Interviewer: Which surface of the target, a glutaredoxin family protein from Betaproteobacteria, does this 93-residue minibinder cover?

The target sequence is: MTLTLLTRAYCHLCEEMRDALAPIAAAHGAAVVEVDVDADAALEARWGDLVPVLLLGDPACGVEVCHYVLDRGRAEAVLRADRLAGGAEIR

The starting binder is: NPAEENLSPGERERREKLRKLLEIRIPKMREKILEKGYMSREEADEEIAWVKEKLLSPEFLNKVPRKRALKILKRHFKLVIRKYLQEKELRNQ

Co-folded model of the target and the binder:
Amino acid sequence: MTLTLLTRAYCHLCEEMRDALAPIAAAHGAAVVEVDVDADAALEARWGDLVPVLLLGDPACGVEVCHYVLDRGRAEAVLRADRLAGGAEIR
Amino acid sequence: NPAEENLSPGERERREKLRKLLEIRIPKMREKILEKGYMSREEADEEIAWVKEKLLSPEFLNKVPRKRALKILKRHFKLVIRKYLQEKELRNQ
């Protein structure tokens, strides 16, 4: 199961979301993959104005959990649901 | 400063011009944010502290060209303003 955090360099909101997400992900044993939207034109076009974005799943087809500020309740809910489903896709 | 040790005189002058430009632009953006009422004085000062720490660092000034540096500064405040406006709208619901 993968959470994706869409970020870019020199982004204060990105640092804040990363820091807030880290303990939640650790508590659920979840991996967080950071992806720089400026390295991928399609991601920048789709998500650039919403960075930072937390996605459930990979960037191509993942579902948005929240953007700008971490929604702790939704993050915990999707992580809890994924653990119960044994990593089944949640879309 | 190790970041300055390997700079030519021309590179040091470029870095200083960028630093001075950012030091002029940062307070003007703070004033604009407060004038428009986007966030409290304390919130604005926290964002300014972060900007100064990151964008006035030797590593940033030496590495990032002027055009990109100004884009990063503008983008930072644009996104922070959007975040606070989003939060304000949620509180008013």

Designer: It covers the target's R8 to C11 loop, the following helix from H12 to E16, and patches around D49 and Y68. Binder helices 2 and 4 make most of the contacts. All structures and binding changes here come from a computational model's assessment of predicted interfaces, with nothing measured.

Interviewer: How does a binder variant with H76Q and R82N compare with the start?

Designer: It ranks worse. On helix 4, R82 forms a salt bridge and a backbone hydrogen bond with target D49. The short, neutral N82 loses these, keeping only the packing on target Y68, while Q76 loosens the contact with target H12. Either loss could be responsible.

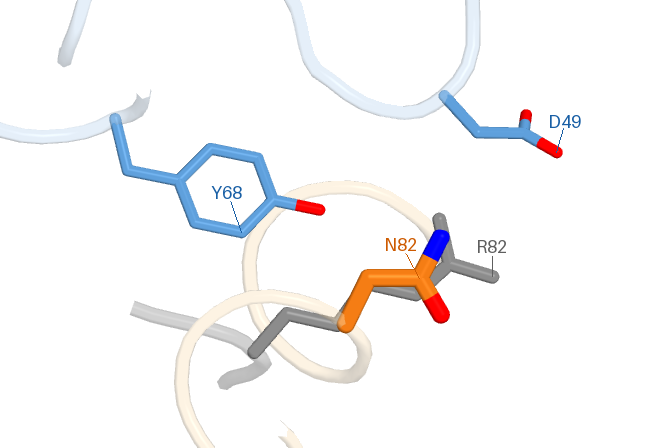
R82N beside target D49 and Y68, with the old side chain gray, the new one orange and target residues blue. Throughout, dashed lines are the polar contacts of just the one model drawn; the discussion ignores those that don't recur across predictions.

Interviewer: What about R75L with V80A?

Designer: That pair comes out behind in the prediction. R75 lies against target R8 despite their shared positive charge, whereas leucine only grazes it. The smaller A80 gives up a faint contact with target L13. Thinner packing along helix 4 may be the cost.

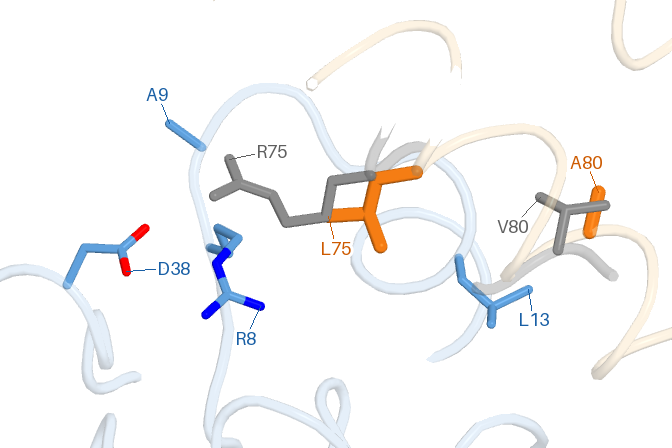
R75L and V80A with target R8, A9, L13 and D38.

Interviewer: And E47F with L79E?

Designer: It ranks far worse, and the model cannot place the binder reliably. Phenylalanine cannot supply the hydrogen bond that E47, on helix 2, makes to target H12. E79 would put a negative charge near target D49 and the nonpolar L13 and V51. Both are plausible causes.

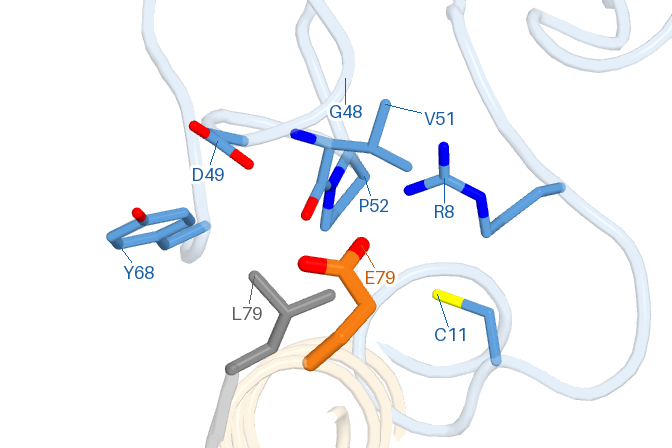
L79E laid onto the earlier design's pose, near target D49, V51 and Y68.

Interviewer: What do V64W and K83Y do?

Designer: They bring a predicted loss. W64, in a binder loop, adds a hydrogen bond to target Y10, and Y83 extends its packing to target Y68. Those additions don't explain the result, though binder H76 does lose its packing against target H12.

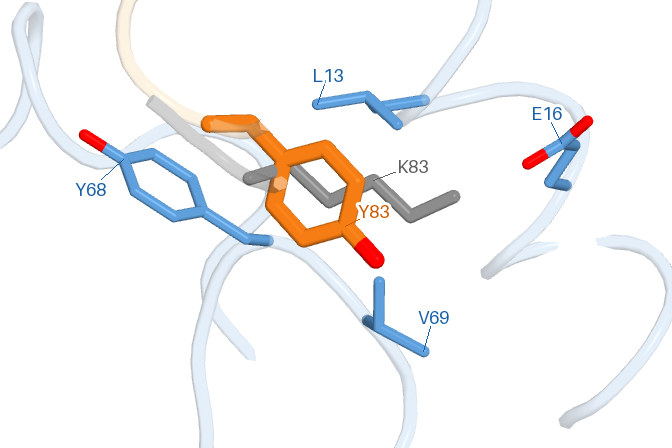
K83Y with target L13, E16, Y68 and V69.

Interviewer: How does I72F fare alone?

Designer: It is predicted to bind far more weakly, with no dependable bound arrangement. I72, on helix 4, rests against target Y10, as do binder F60 and V64. A larger, rigid ring probably overcrowds that cluster.

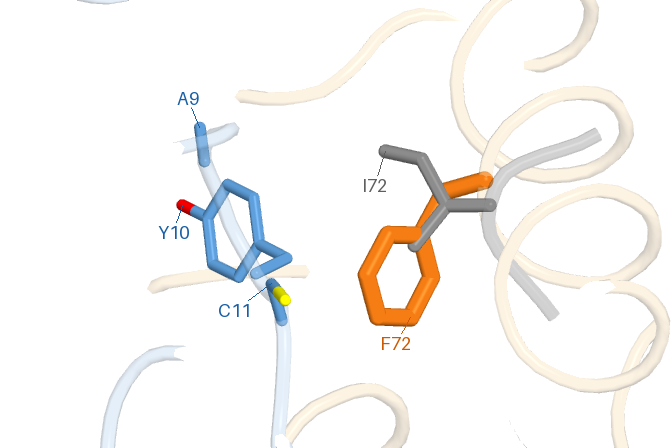
I72F beside target A9, Y10 and C11.

Interviewer: What happens with R75N and Q86E?

Designer: The ranking is essentially unchanged, so the start remains the current lead. N75 nearly loses target R8, while E86 keeps the hydrogen bond to target H67 and adds packing there. Binder K78 and L79 also engage target D49, so gains may offset losses.

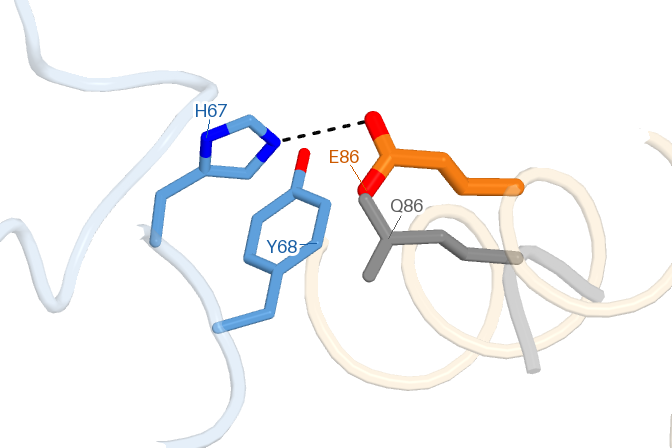
Q86E with target H67 and Y68.

Interviewer: And W50L together with F60Y?

Designer: This variant falls far behind in the prediction, and its placement is uncertain. W50, on helix 2, spans target Y10, C11, H12 and E15 and donates a hydrogen bond to E15. Leucine has neither that breadth nor a donor. However, F60Y on helix 3 adds a hydroxyl near target Y10 and could contribute.

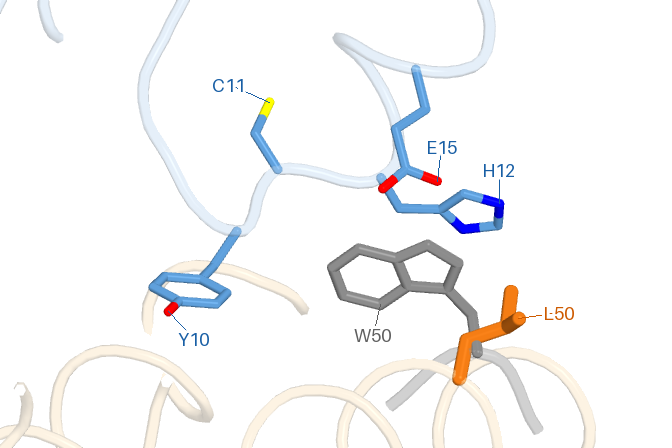
W50L laid onto the earlier design's pose, with target Y10, C11, H12 and E15.

Interviewer: What comes of K63E with K88R?

Designer: A predicted gain, and both substitutions enter the current lead. Neither position 63 on helix 3 nor 88 on helix 4 touches the target consistently, before or after, so the contacts offer no explanation.

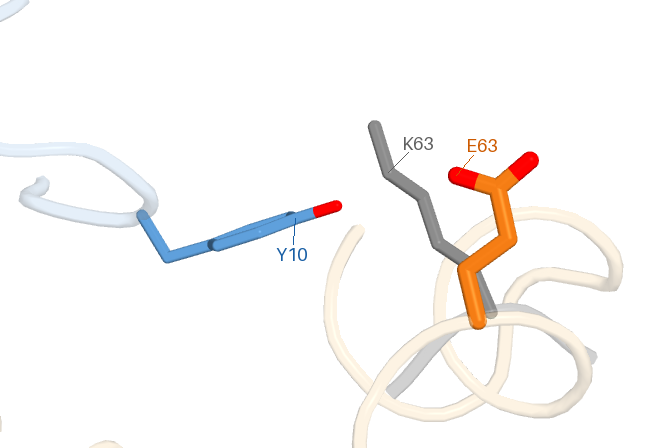
K63E shown with target Y10.

Interviewer: On that background, what does W50T do?

Designer: It ranks far worse and yields no trustworthy complex. This time the tryptophan's replacement is the only change. Threonine is probably too small to cover target Y10 through H12 or to reach target E15.

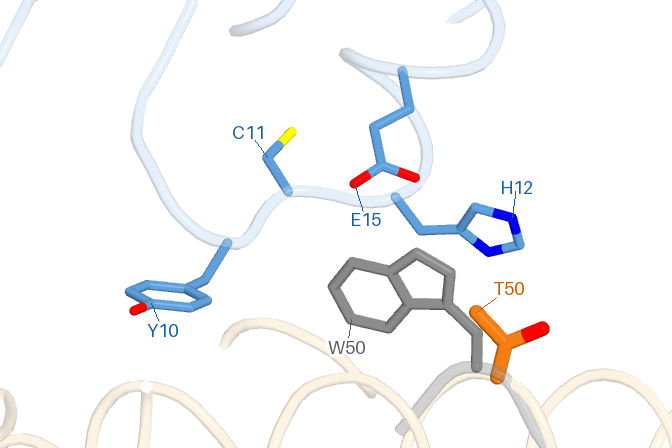
W50T laid onto the earlier design's pose, beside target Y10, C11, H12 and E15.

Interviewer: How about L79F?

Designer: It is predicted to bind more tightly and joins the current lead. Leucine only brushes target D49, V51 and Y68, while phenylalanine settles against them, apparently filling spare room beside helix 4. Binder R75 also gains a hydrogen bond to the backbone of target A9.

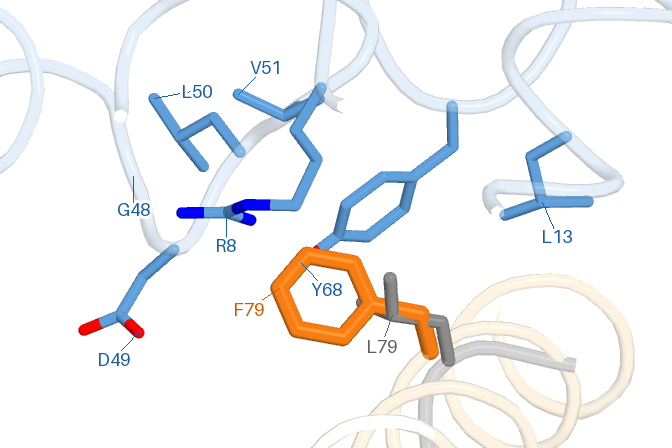
L79F among target residues including D49, V51 and Y68.

Interviewer: And H76N?

Designer: It comes out about level and is not kept. Asparagine trades packing on target H12 for hydrogen bonds to the backbone of target Y10 and H12. Meanwhile binder R75 loses its bond to target A9, and binder K78 its salt bridge to target D49. The exchanges seem to cancel.

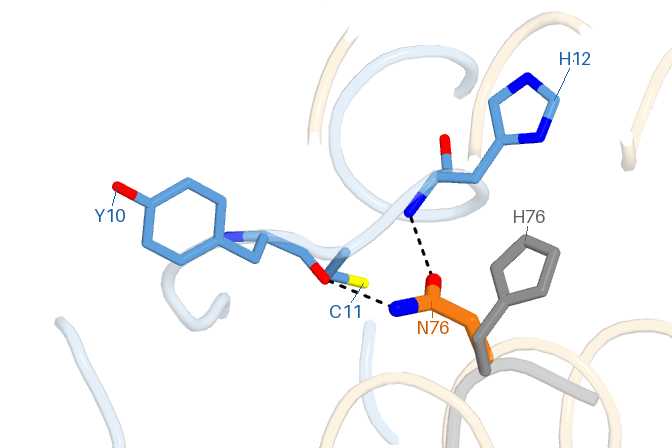
H76N with target Y10, C11 and H12.

Interviewer: Where do V80Y and K83I land?

Designer: Far behind in the prediction. In the current lead, K83 lies along target L13 and V69 and pairs its charge with target E16. The shorter, uncharged isoleucine keeps none of this. Y80 also makes less contact with target L13 than valine does, so the blame cannot be assigned to either alone.

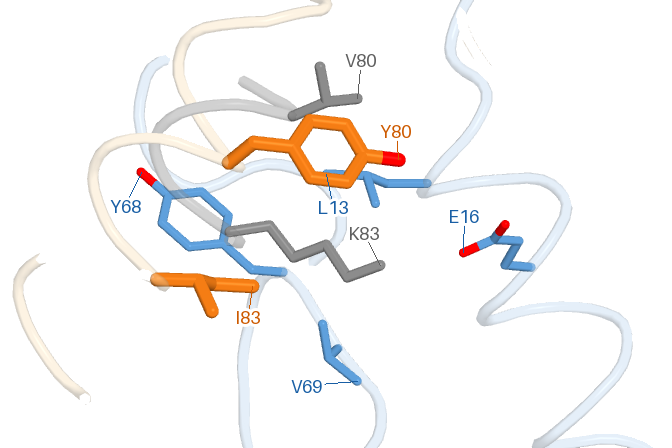
K83I and V80Y with target L13, E16, Y68 and V69.

Interviewer: What about V51A and Q86M in the binder?

Designer: That variant ranks better and becomes the current lead. Q86 by now only skims target H67 and Y68, whereas the flexible, nonpolar methionine lies against target Y68 and V69. That suggests a reason, although binder position 51, which has no steady target contact either way, could matter indirectly.

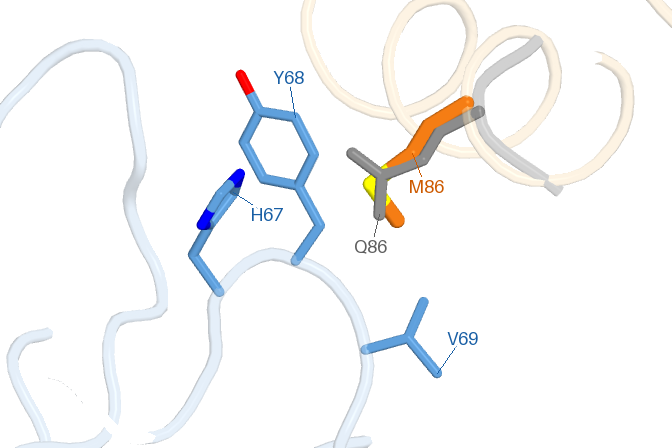
Q86M beside target H67, Y68 and V69.

Interviewer: How does E47I do?

Designer: It is predicted to bind more weakly. Isoleucine removes a negative charge near target E16, but also the hydrogen bond to target H12, and makes no lasting contact of its own. The bond appears to be worth more than relief from the repulsion.

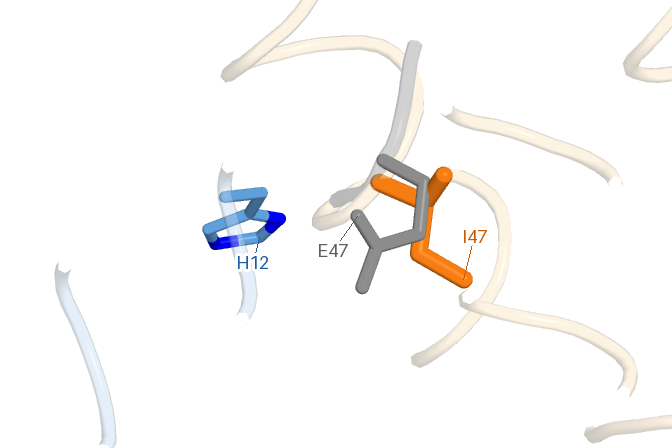
E47I with target H12.

Interviewer: And L55A with F79H?

Designer: Together they rank worse. H79 hydrogen-bonds to the backbone of target V51 but no longer packs against that residue. A55, on helix 2, loses a light touch on target Y10, and binder R75 loses its salt bridge to target D38. A polar ring may suit position 79 less well, though the pair leaves that open.

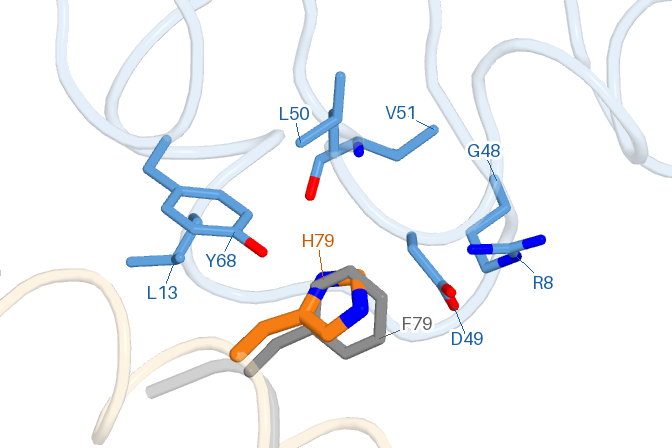
F79H among target residues including D49, V51 and Y68.

Interviewer: What is the effect of W50R with R75Y?

Designer: A large predicted loss, with no reliable placement. Arginine lacks tryptophan's broad aromatic face, and tyrosine cannot reproduce the charge pairing of R75 with target D38. The result fits the other W50 replacements, but either substitution could contribute.

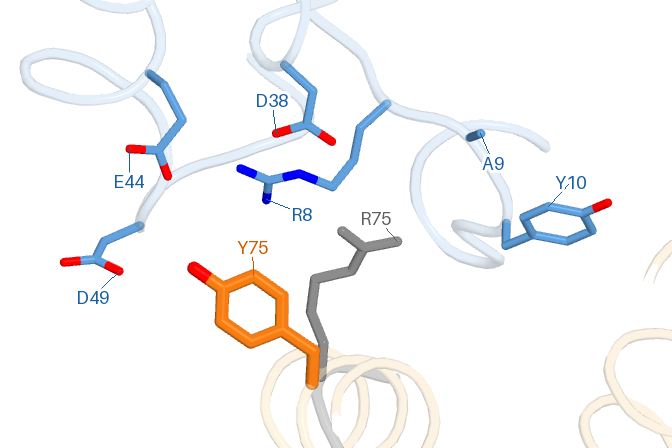
R75Y laid onto the earlier design's pose, near target R8, A9 and D38.

Interviewer: And R75L with F79L?

Designer: It comes out behind in the prediction. L75 still rests on target R8 but loses the polar links to target A9 and D38, and L79 no longer packs against target V51. That agrees with the earlier preference for phenylalanine, without separating the two effects.

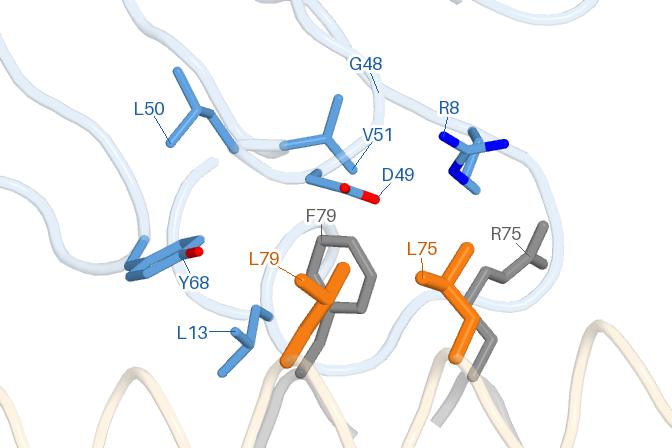
F79L and R75L with target residues including R8, D49, V51 and Y68.

Interviewer: Which design stands best overall?

Designer: The one carrying V51A, K63E, L79F, Q86M and K88R. It ranks far better than the start, and its interface is predicted with confidence.

Its sequence is: NPAEENLSPGERERREKLRKLLEIRIPKMREKILEKGYMSREEADEEIAWAKEKLLSPEFLNEVPRKRALKILKRHFKFVIRKYLMERELRNQ

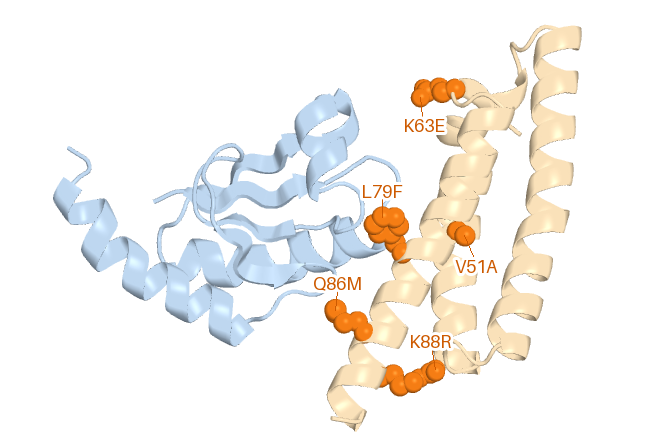
The whole final complex, with the target pale blue, the binder pale orange and side chains that differ from the start as orange spheres.

Interviewer: So what does this target want from a binder?

Designer: On helix 2, the predictions favor the broad ring of W50 across target Y10 to E15, flanked by E47 bonding to target H12 and K54 pairing with target E15. On helix 4, they favor a compact I72 against target Y10 and an aromatic F79 against target D49, V51 and Y68.

Less directly, paired substitutions support long, positive side chains at binder positions 75, 82 and 83, near target D38, D49 and E16 respectively, and methionine at 86 over target Y68 and V69. Binder position 76 accepts histidine or asparagine. The predictions argue against replacing W50, putting a bulky ring at 72 or making 47 nonpolar, and more tentatively against a polar or acidic side chain at 79.